Researcher: The target is an exonuclease from Pseudomonadota, with this sequence: MTDSSPSTTLPYIIDVEASGFGRGSYPIEIGIARPDGSLAAWLIRPEPDWQHWDPSAQEIHGISRNQLVQEGLPVAQVADALNEELRGQTVYSDSWGFDSSWIALLFYHAHRLQGFKIDALTKLLSEQQTQAWGQMKHQVIQELKITRHRASSDAHMLQHTFKRAAHVRNQV

The starting minibinder has this sequence: MLSLEEMKDWSDEDIKDYLEKGFKYYYDKVVGPEAENPTLEDNKMLVKFIELRGEFKDYLKENQ

Folding the sequences together gives this model.
Amino acid sequence: MTDSSPSTTLPYIIDVEASGFGRGSYPIEIGIARPDGSLAAWLIRPEPDWQHWDPSAQEIHGISRNQLVQEGLPVAQVADALNEELRGQTVYSDSWGFDSSWIALLFYHAHRLQGFKIDALTKLLSEQQTQAWGQMKHQVIQELKITRHRASSDAHMLQHTFKRAAHVRNQV
Amino acid sequence: MLSLEEMKDWSDEDIKDYLEKGFKYYYDKVVGPEAENPTLEDNKMLVKFIELRGEFKDYLKENQ
């Protein structure tokens, strides 16, 4: 690790994997990329009434429902961990509408109040950086050779994309 | 909170607007360190709007 480079403070970045989209979907994994570049992730044990399952989503993230039942943490434990890590912070998401909803669902079932906010990554980007975001993201996915989209690896990819975006400037 | 049955005579755009405003209202009320006097009941209402939005999305897919 080096501390010699001056750098822009990186935001907290969050990514959420879910059972799928649509009615009854629920979060299954949460990943964060911290400002220092470190990552964290939590698998979530489904609540008893969380029965939605989209096989096409499973093809993308590689997590079976049985794995969640066996290895996932209870919703209250995940909510407490997120609050401890993120209380008072704003964390940034590439899919704000979905991620904010899935996190709210988690906290409701955990019987906890969410002590941090989620906002859109694009609010941290200039107009030019926003225009380039999608292409840079695709380039980063190829460079990192991401083949299984887990929450922490996607958060890492988004952080890498954000760092690349910081170097986008008018070269006229 | 209105059900989809109660909104059956509304346009799709009006239903979408109701759901987005309800979600936003309760999200701002309960989420984050600056939420004023958030309650677990407010959190329940937020989830109800999320669930209703999912139900509405399914309705739209079935009627495309």

Modeller: All structures and binding outcomes here are computed predictions, not measurements.

Researcher: Would V to W at position 47 be a step backward for this binder?

Modeller: Yes, predicted binding worsens greatly. V47, in the binder's second helix, rests against target L105 and Y108. With tryptophan, the binder cannot be placed reliably, perhaps because the ring is too bulky for that spot.

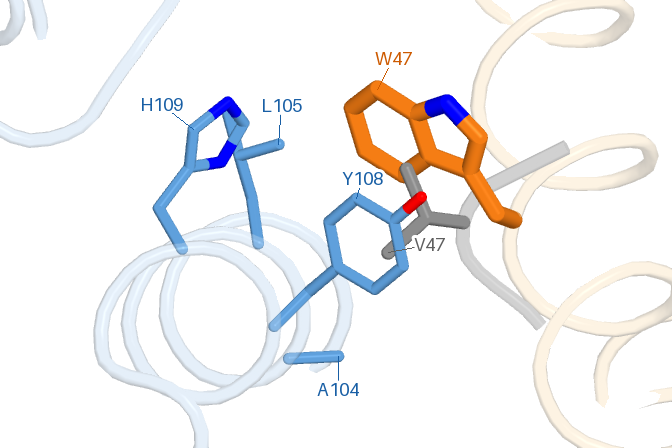
V to W at position 47, with the old side chain gray, the new one orange, and target A104, L105, Y108 and H109 blue. Here and below, any dashes link polar atoms that lie close in one sampled model; the text counts only contacts that most of the models share.

Researcher: Does I to T at position 50 leave binding increased, decreased or unchanged?

Modeller: Sharply decreased, in the prediction. Binder I50, also in the second helix, lies against target S101. Threonine is smaller and more polar and may cover that surface poorly, but there is no dependable structure to confirm this.

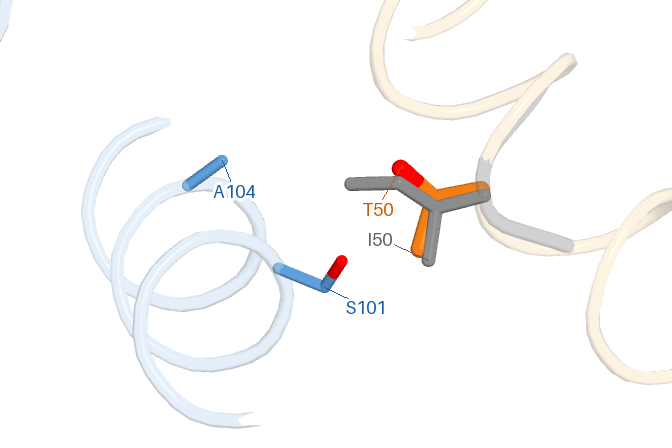
I to T at position 50, overlaid on the parent's pose, beside target S101 and A104.

Researcher: Is I to R at position 50 a favourable change?

Modeller: No, it is predicted to be unfavourable, and the binder's placement is again uncertain. Since arginine and threonine both do worse, I infer that the position facing target S101 prefers a nonpolar side chain.

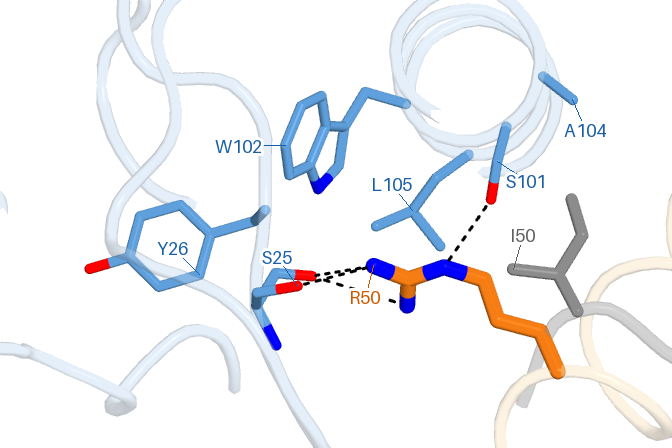
I to R at position 50, with target S101, W102, A104 and L105.

Researcher: Would you expect V to I at position 47 to destabilise the complex?

Modeller: No, I expect it to be stabilised, and this variant becomes the parent sequence. Isoleucine keeps valine's contacts with target L105 and Y108, and its extra carbon may fill the space better without tryptophan's bulk. Elsewhere, binder D28 gains a salt bridge to target K117, while binder K44 eases away from target Y108.

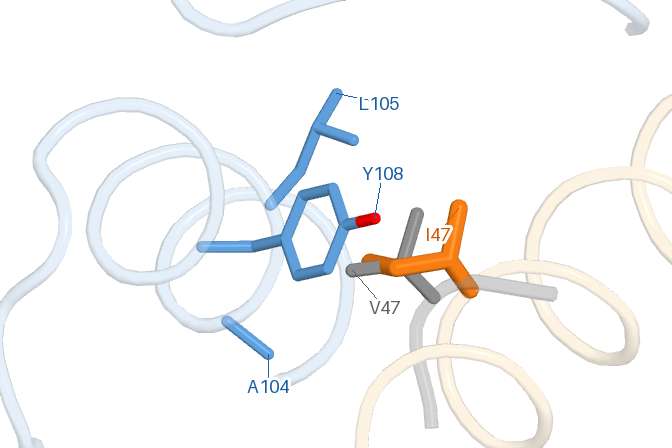
V to I at position 47, with target A104, L105 and Y108.

Researcher: Does K to F at position 57 hurt or help?

Modeller: It helps predicted binding greatly and joins the parent sequence. In the binder's second helix, the lysine leans on target F98, whereas phenylalanine meets F21 and G22 in a target loop. An aromatic ring probably suits this nonpolar patch better than a charged side chain. Binder R53 now touches target F98, and the salt bridge from binder D28 disappears.

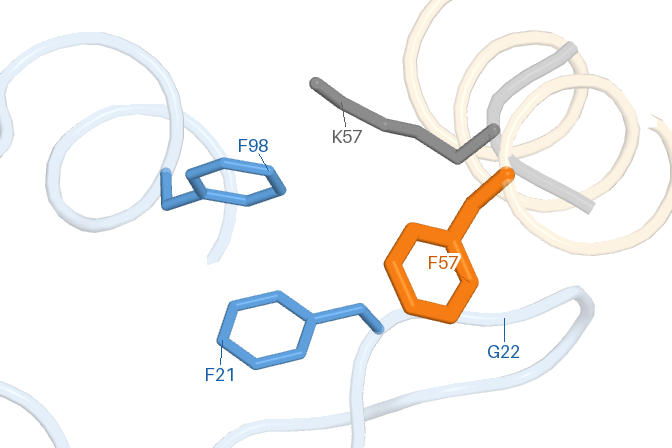
K to F at position 57, with target F21, G22 and F98.

Researcher: Would combining E to G at position 34, K to E at position 44 and L to Y at position 46 disrupt binding?

Modeller: Yes, modelled binding is badly disrupted. Position 34, in the binder's loop, loses a glancing contact with target K117. In the second helix, position 44 still only grazes target Y108, while Y46 meets target A104 more fully than leucine does. These contacts don't explain the loss, and no single mutation can be blamed.

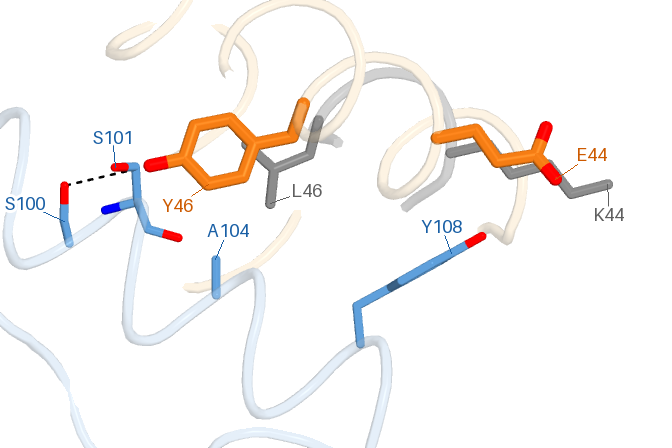
L to Y at position 46 and K to E at position 44, with target S100, S101, A104 and Y108.

Researcher: Would L to V at position 40 be a step backward?

Modeller: No, the prediction is more like standing still. Neither side chain at this second-helix position makes lasting contact with the target, which probably explains the indifference. The parent sequence keeps leucine.

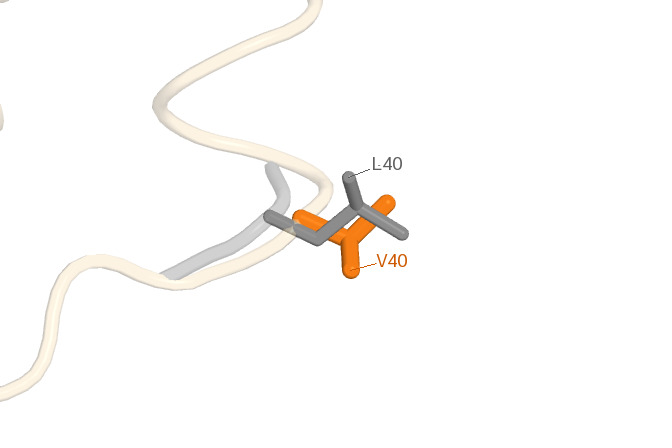
L to V at position 40, with no target residue near enough to draw.

Researcher: How would you classify the effect of G to W at position 54?

Modeller: Predicted binding is essentially unchanged, so glycine stays. Binder G54, in the second helix, shares a backbone hydrogen bond with target R23. Tryptophan instead spreads across target F21, G22, R23, F98 and W102. Binder D28 and F57 gain contacts with target K117 and F98 respectively, but binder R53 and E55 lose theirs with target F98 and R23. The gains and losses may cancel.

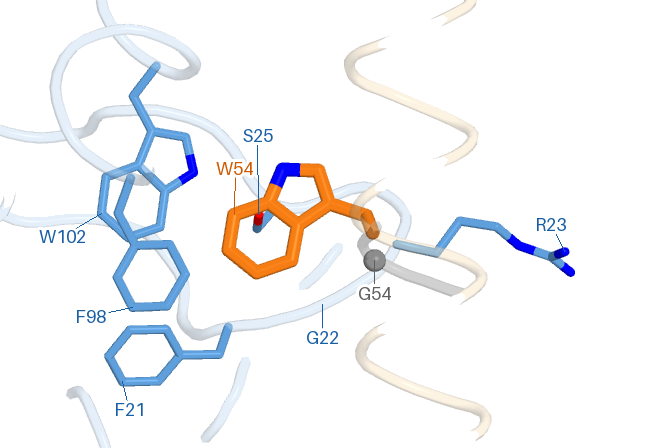
G to W at position 54, with target F21, G22, R23, F98 and W102.

Researcher: Is it favourable to combine V to Q at position 31, R to W at position 53 and G to A at position 54?

Modeller: No, it is computed to be highly unfavourable. In the parent sequence, loop residue V31 touches target Q114, and G54 bonds to the backbone of target R23. Binder R53 lies along target F98 and hydrogen-bonds to target S101 and the G97 backbone. The variant has no trustworthy bound arrangement, so I can't tell which mutation matters.

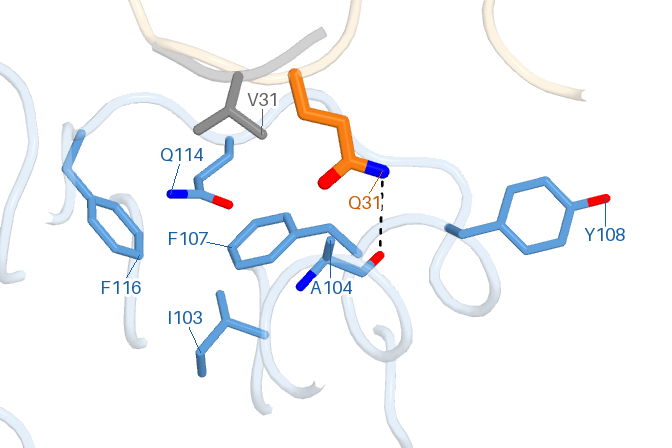
V to Q at position 31, with target F107, Y108, Q114 and F116.

Researcher: Would you expect G to E at position 54 to destabilise the complex?

Modeller: Yes, I expect strong destabilisation. Glutamate trades the backbone bond with target R23 for contact with target G22 and a hydrogen bond to its backbone. Binder Y27, R53 and F57 lose touch with target W96, F98 and F21 respectively. Since tryptophan is tolerated here, charge beside an aromatic patch seems a likelier problem than size.

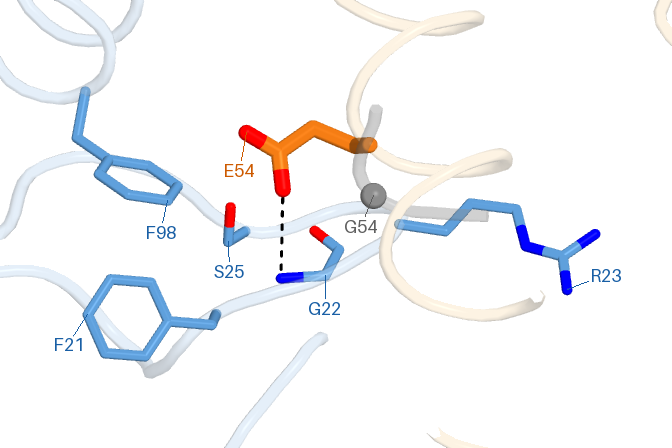
G to E at position 54, with target F21, G22, R23 and F98.

Researcher: Does E to P at position 55 hurt or help?

Modeller: It hurts predicted binding severely. Proline still touches target R23, and binder D28 regains its salt bridge, but binder F57 leaves target F21 and G22, and binder R53 leaves target F98. Proline lacks the backbone hydrogen that helices rely on, so it may distort the second helix and displace its neighbours.

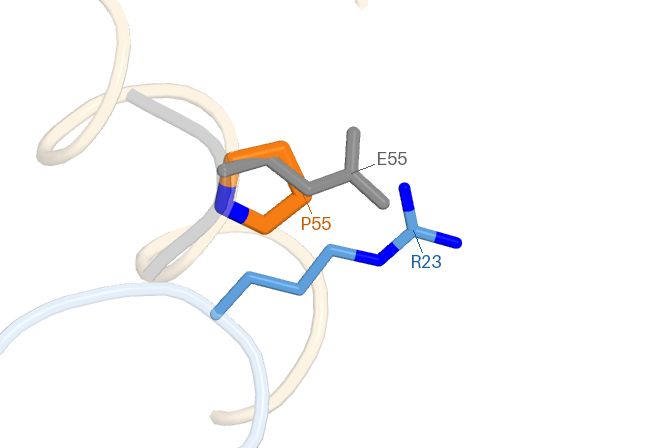
E to P at position 55, with target R23.

Researcher: Would I to T at position 50 disrupt binding in the current parent sequence?

Modeller: Yes, binding is predicted to weaken here too, though less drastically. Threonine keeps the contact with target S101, so the contacts alone don't explain it. A smaller nonpolar surface remains a plausible cause.

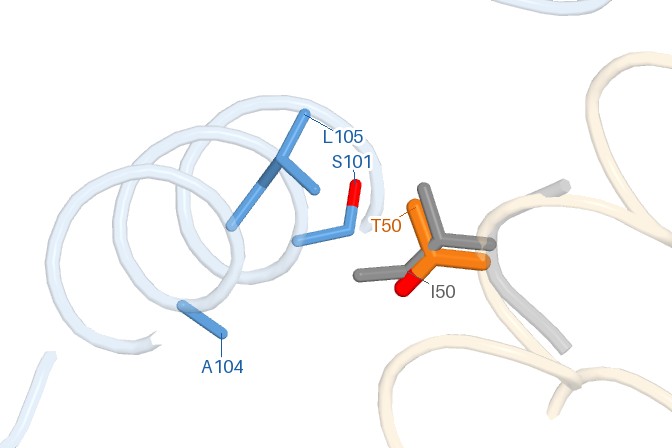
I to T at position 50, with target S101, A104 and L105.

Researcher: Would F to Y at position 57 be a step backward?

Modeller: No, modelled binding stays about level, and phenylalanine remains. Both rings sit against target F21 and G22, suggesting that the ring does the work and the hydroxyl adds little.

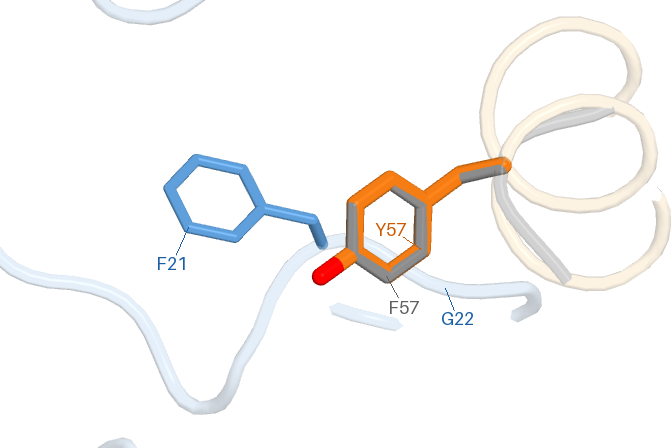
F to Y at position 57, with target F21 and G22.

Researcher: Is binding increased, decreased or unchanged by E to D at position 55?

Modeller: About unchanged in the prediction, so glutamate stays. Aspartate remains against target R23 and forms a salt bridge with it, as does binder E51. These pairings bring no clear benefit, possibly because water competes for the charges.

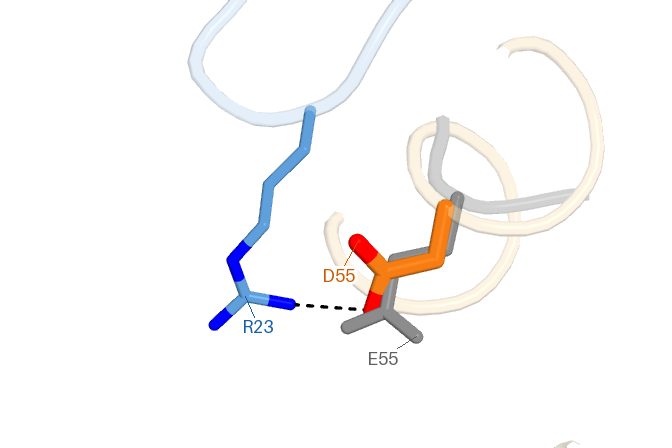
E to D at position 55, with target R23.

Researcher: Are F to Y at position 23, L to V at position 40 and R to K at position 53 favourable together?

Modeller: Yes, they are predicted to be favourable, and all enter the parent sequence. In the binder's first helix, F23 contacts target W96, S100 and S101. Tyrosine stays against W96 and S101 while hydrogen-bonding to S100 and the S101 backbone. Binder V40 makes no lasting contact. Binder K53 merely brushes target G97, giving up arginine's hydrogen bonds and its contact with target F98, which binder F57 now reaches. The tyrosine's new bonds are a plausible source of the gain, but this variant doesn't isolate them.

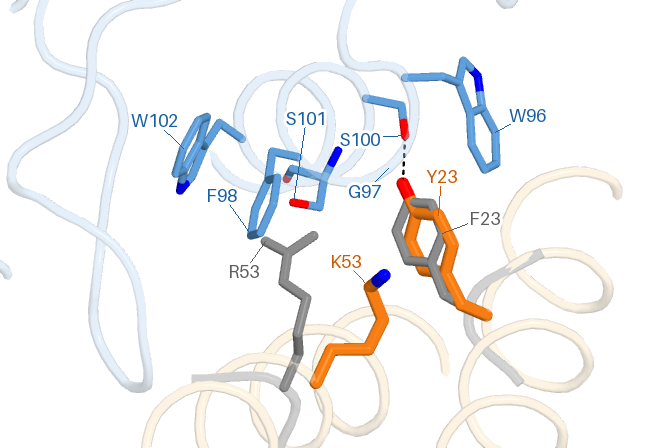
F to Y at position 23 and R to K at position 53, with target W96, G97, F98, S100 and S101.

Researcher: Would you expect Y to L at position 23 to destabilise the complex?

Modeller: Yes, the modelled complex is far less stable. Leucine only skims target S101, losing the hydrogen bonds and the contact with target W96. Binder P33 also loses target F116, and binder F57 loses target G22 and F98, although binder K53 engages target G97 and F98. The site seems to need an aromatic ring's reach.

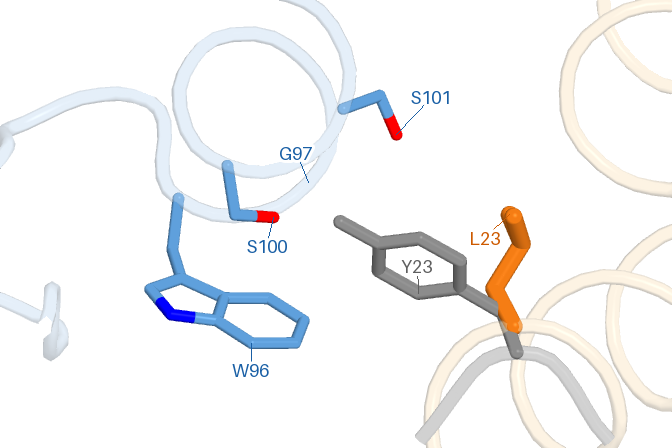
Y to L at position 23, with target W96, G97, S100 and S101.

Researcher: Does F to P at position 57 hurt or help?

Modeller: It hurts greatly, by prediction. Phenylalanine covers target F21, G22 and F98, whereas proline has no consistent contact with the target. Losing the ring probably matters, and proline may also bend the helix.

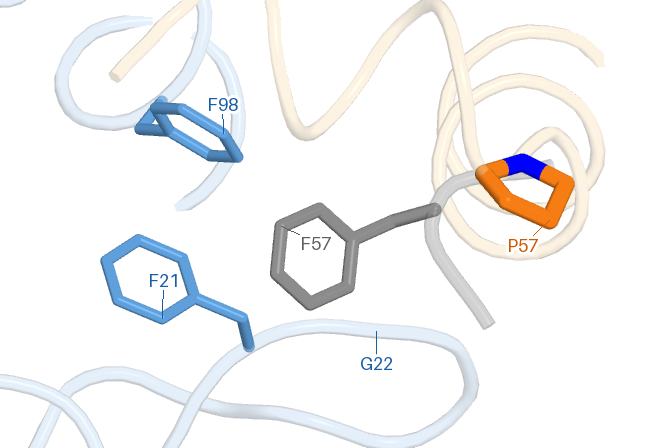
F to P at position 57, with target F21, G22 and F98.

Researcher: Which design comes out best overall?

Modeller: The one carrying Y23, V40, I47, K53 and F57. It is predicted to bind far better than the starting design, with a confidently modelled interface. Its sequence is: MLSLEEMKDWSDEDIKDYLEKGYKYYYDKVVGPEAENPTVEDNKMLIKFIELKGEFFDYLKENQ

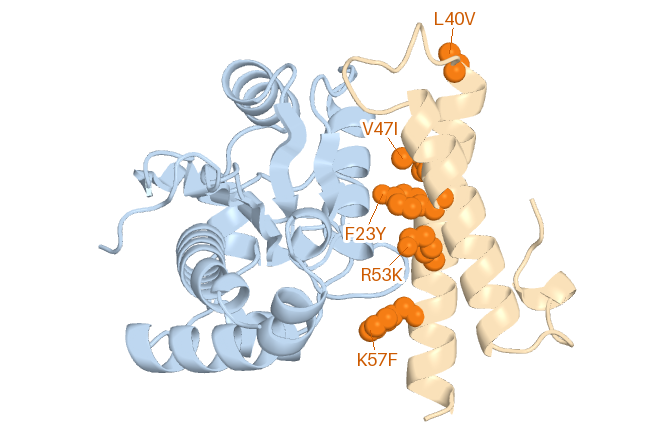
The final complex, with the target pale blue, the binder pale orange and side chains that differ from the start as orange spheres.

Researcher: What does this target want from a binder?

Modeller: The predictions favour aromatic rings at binder positions 23 and 57: tyrosine at 23 against target W96, S100 and S101, and phenylalanine or tyrosine at 57 against target F21 and G22. They also favour medium-sized nonpolar side chains, with isoleucine at 47 against target L105 and Y108, and at 50 against target S101.

Around these, binder Y27 meets target W96, S100 and I118, the binder's loop lies along target L113, Q114 and F116, and binder G54, E55 and D58 engage target R23. There appears to be room for valine at binder position 40, tryptophan at 54 and aspartate at 55, though added contacts need not improve predicted binding.

The predictions argue against tryptophan at 47, polar or charged replacements at 50, glutamate at 54, leucine at 23, and proline at 55 or 57 in the second helix.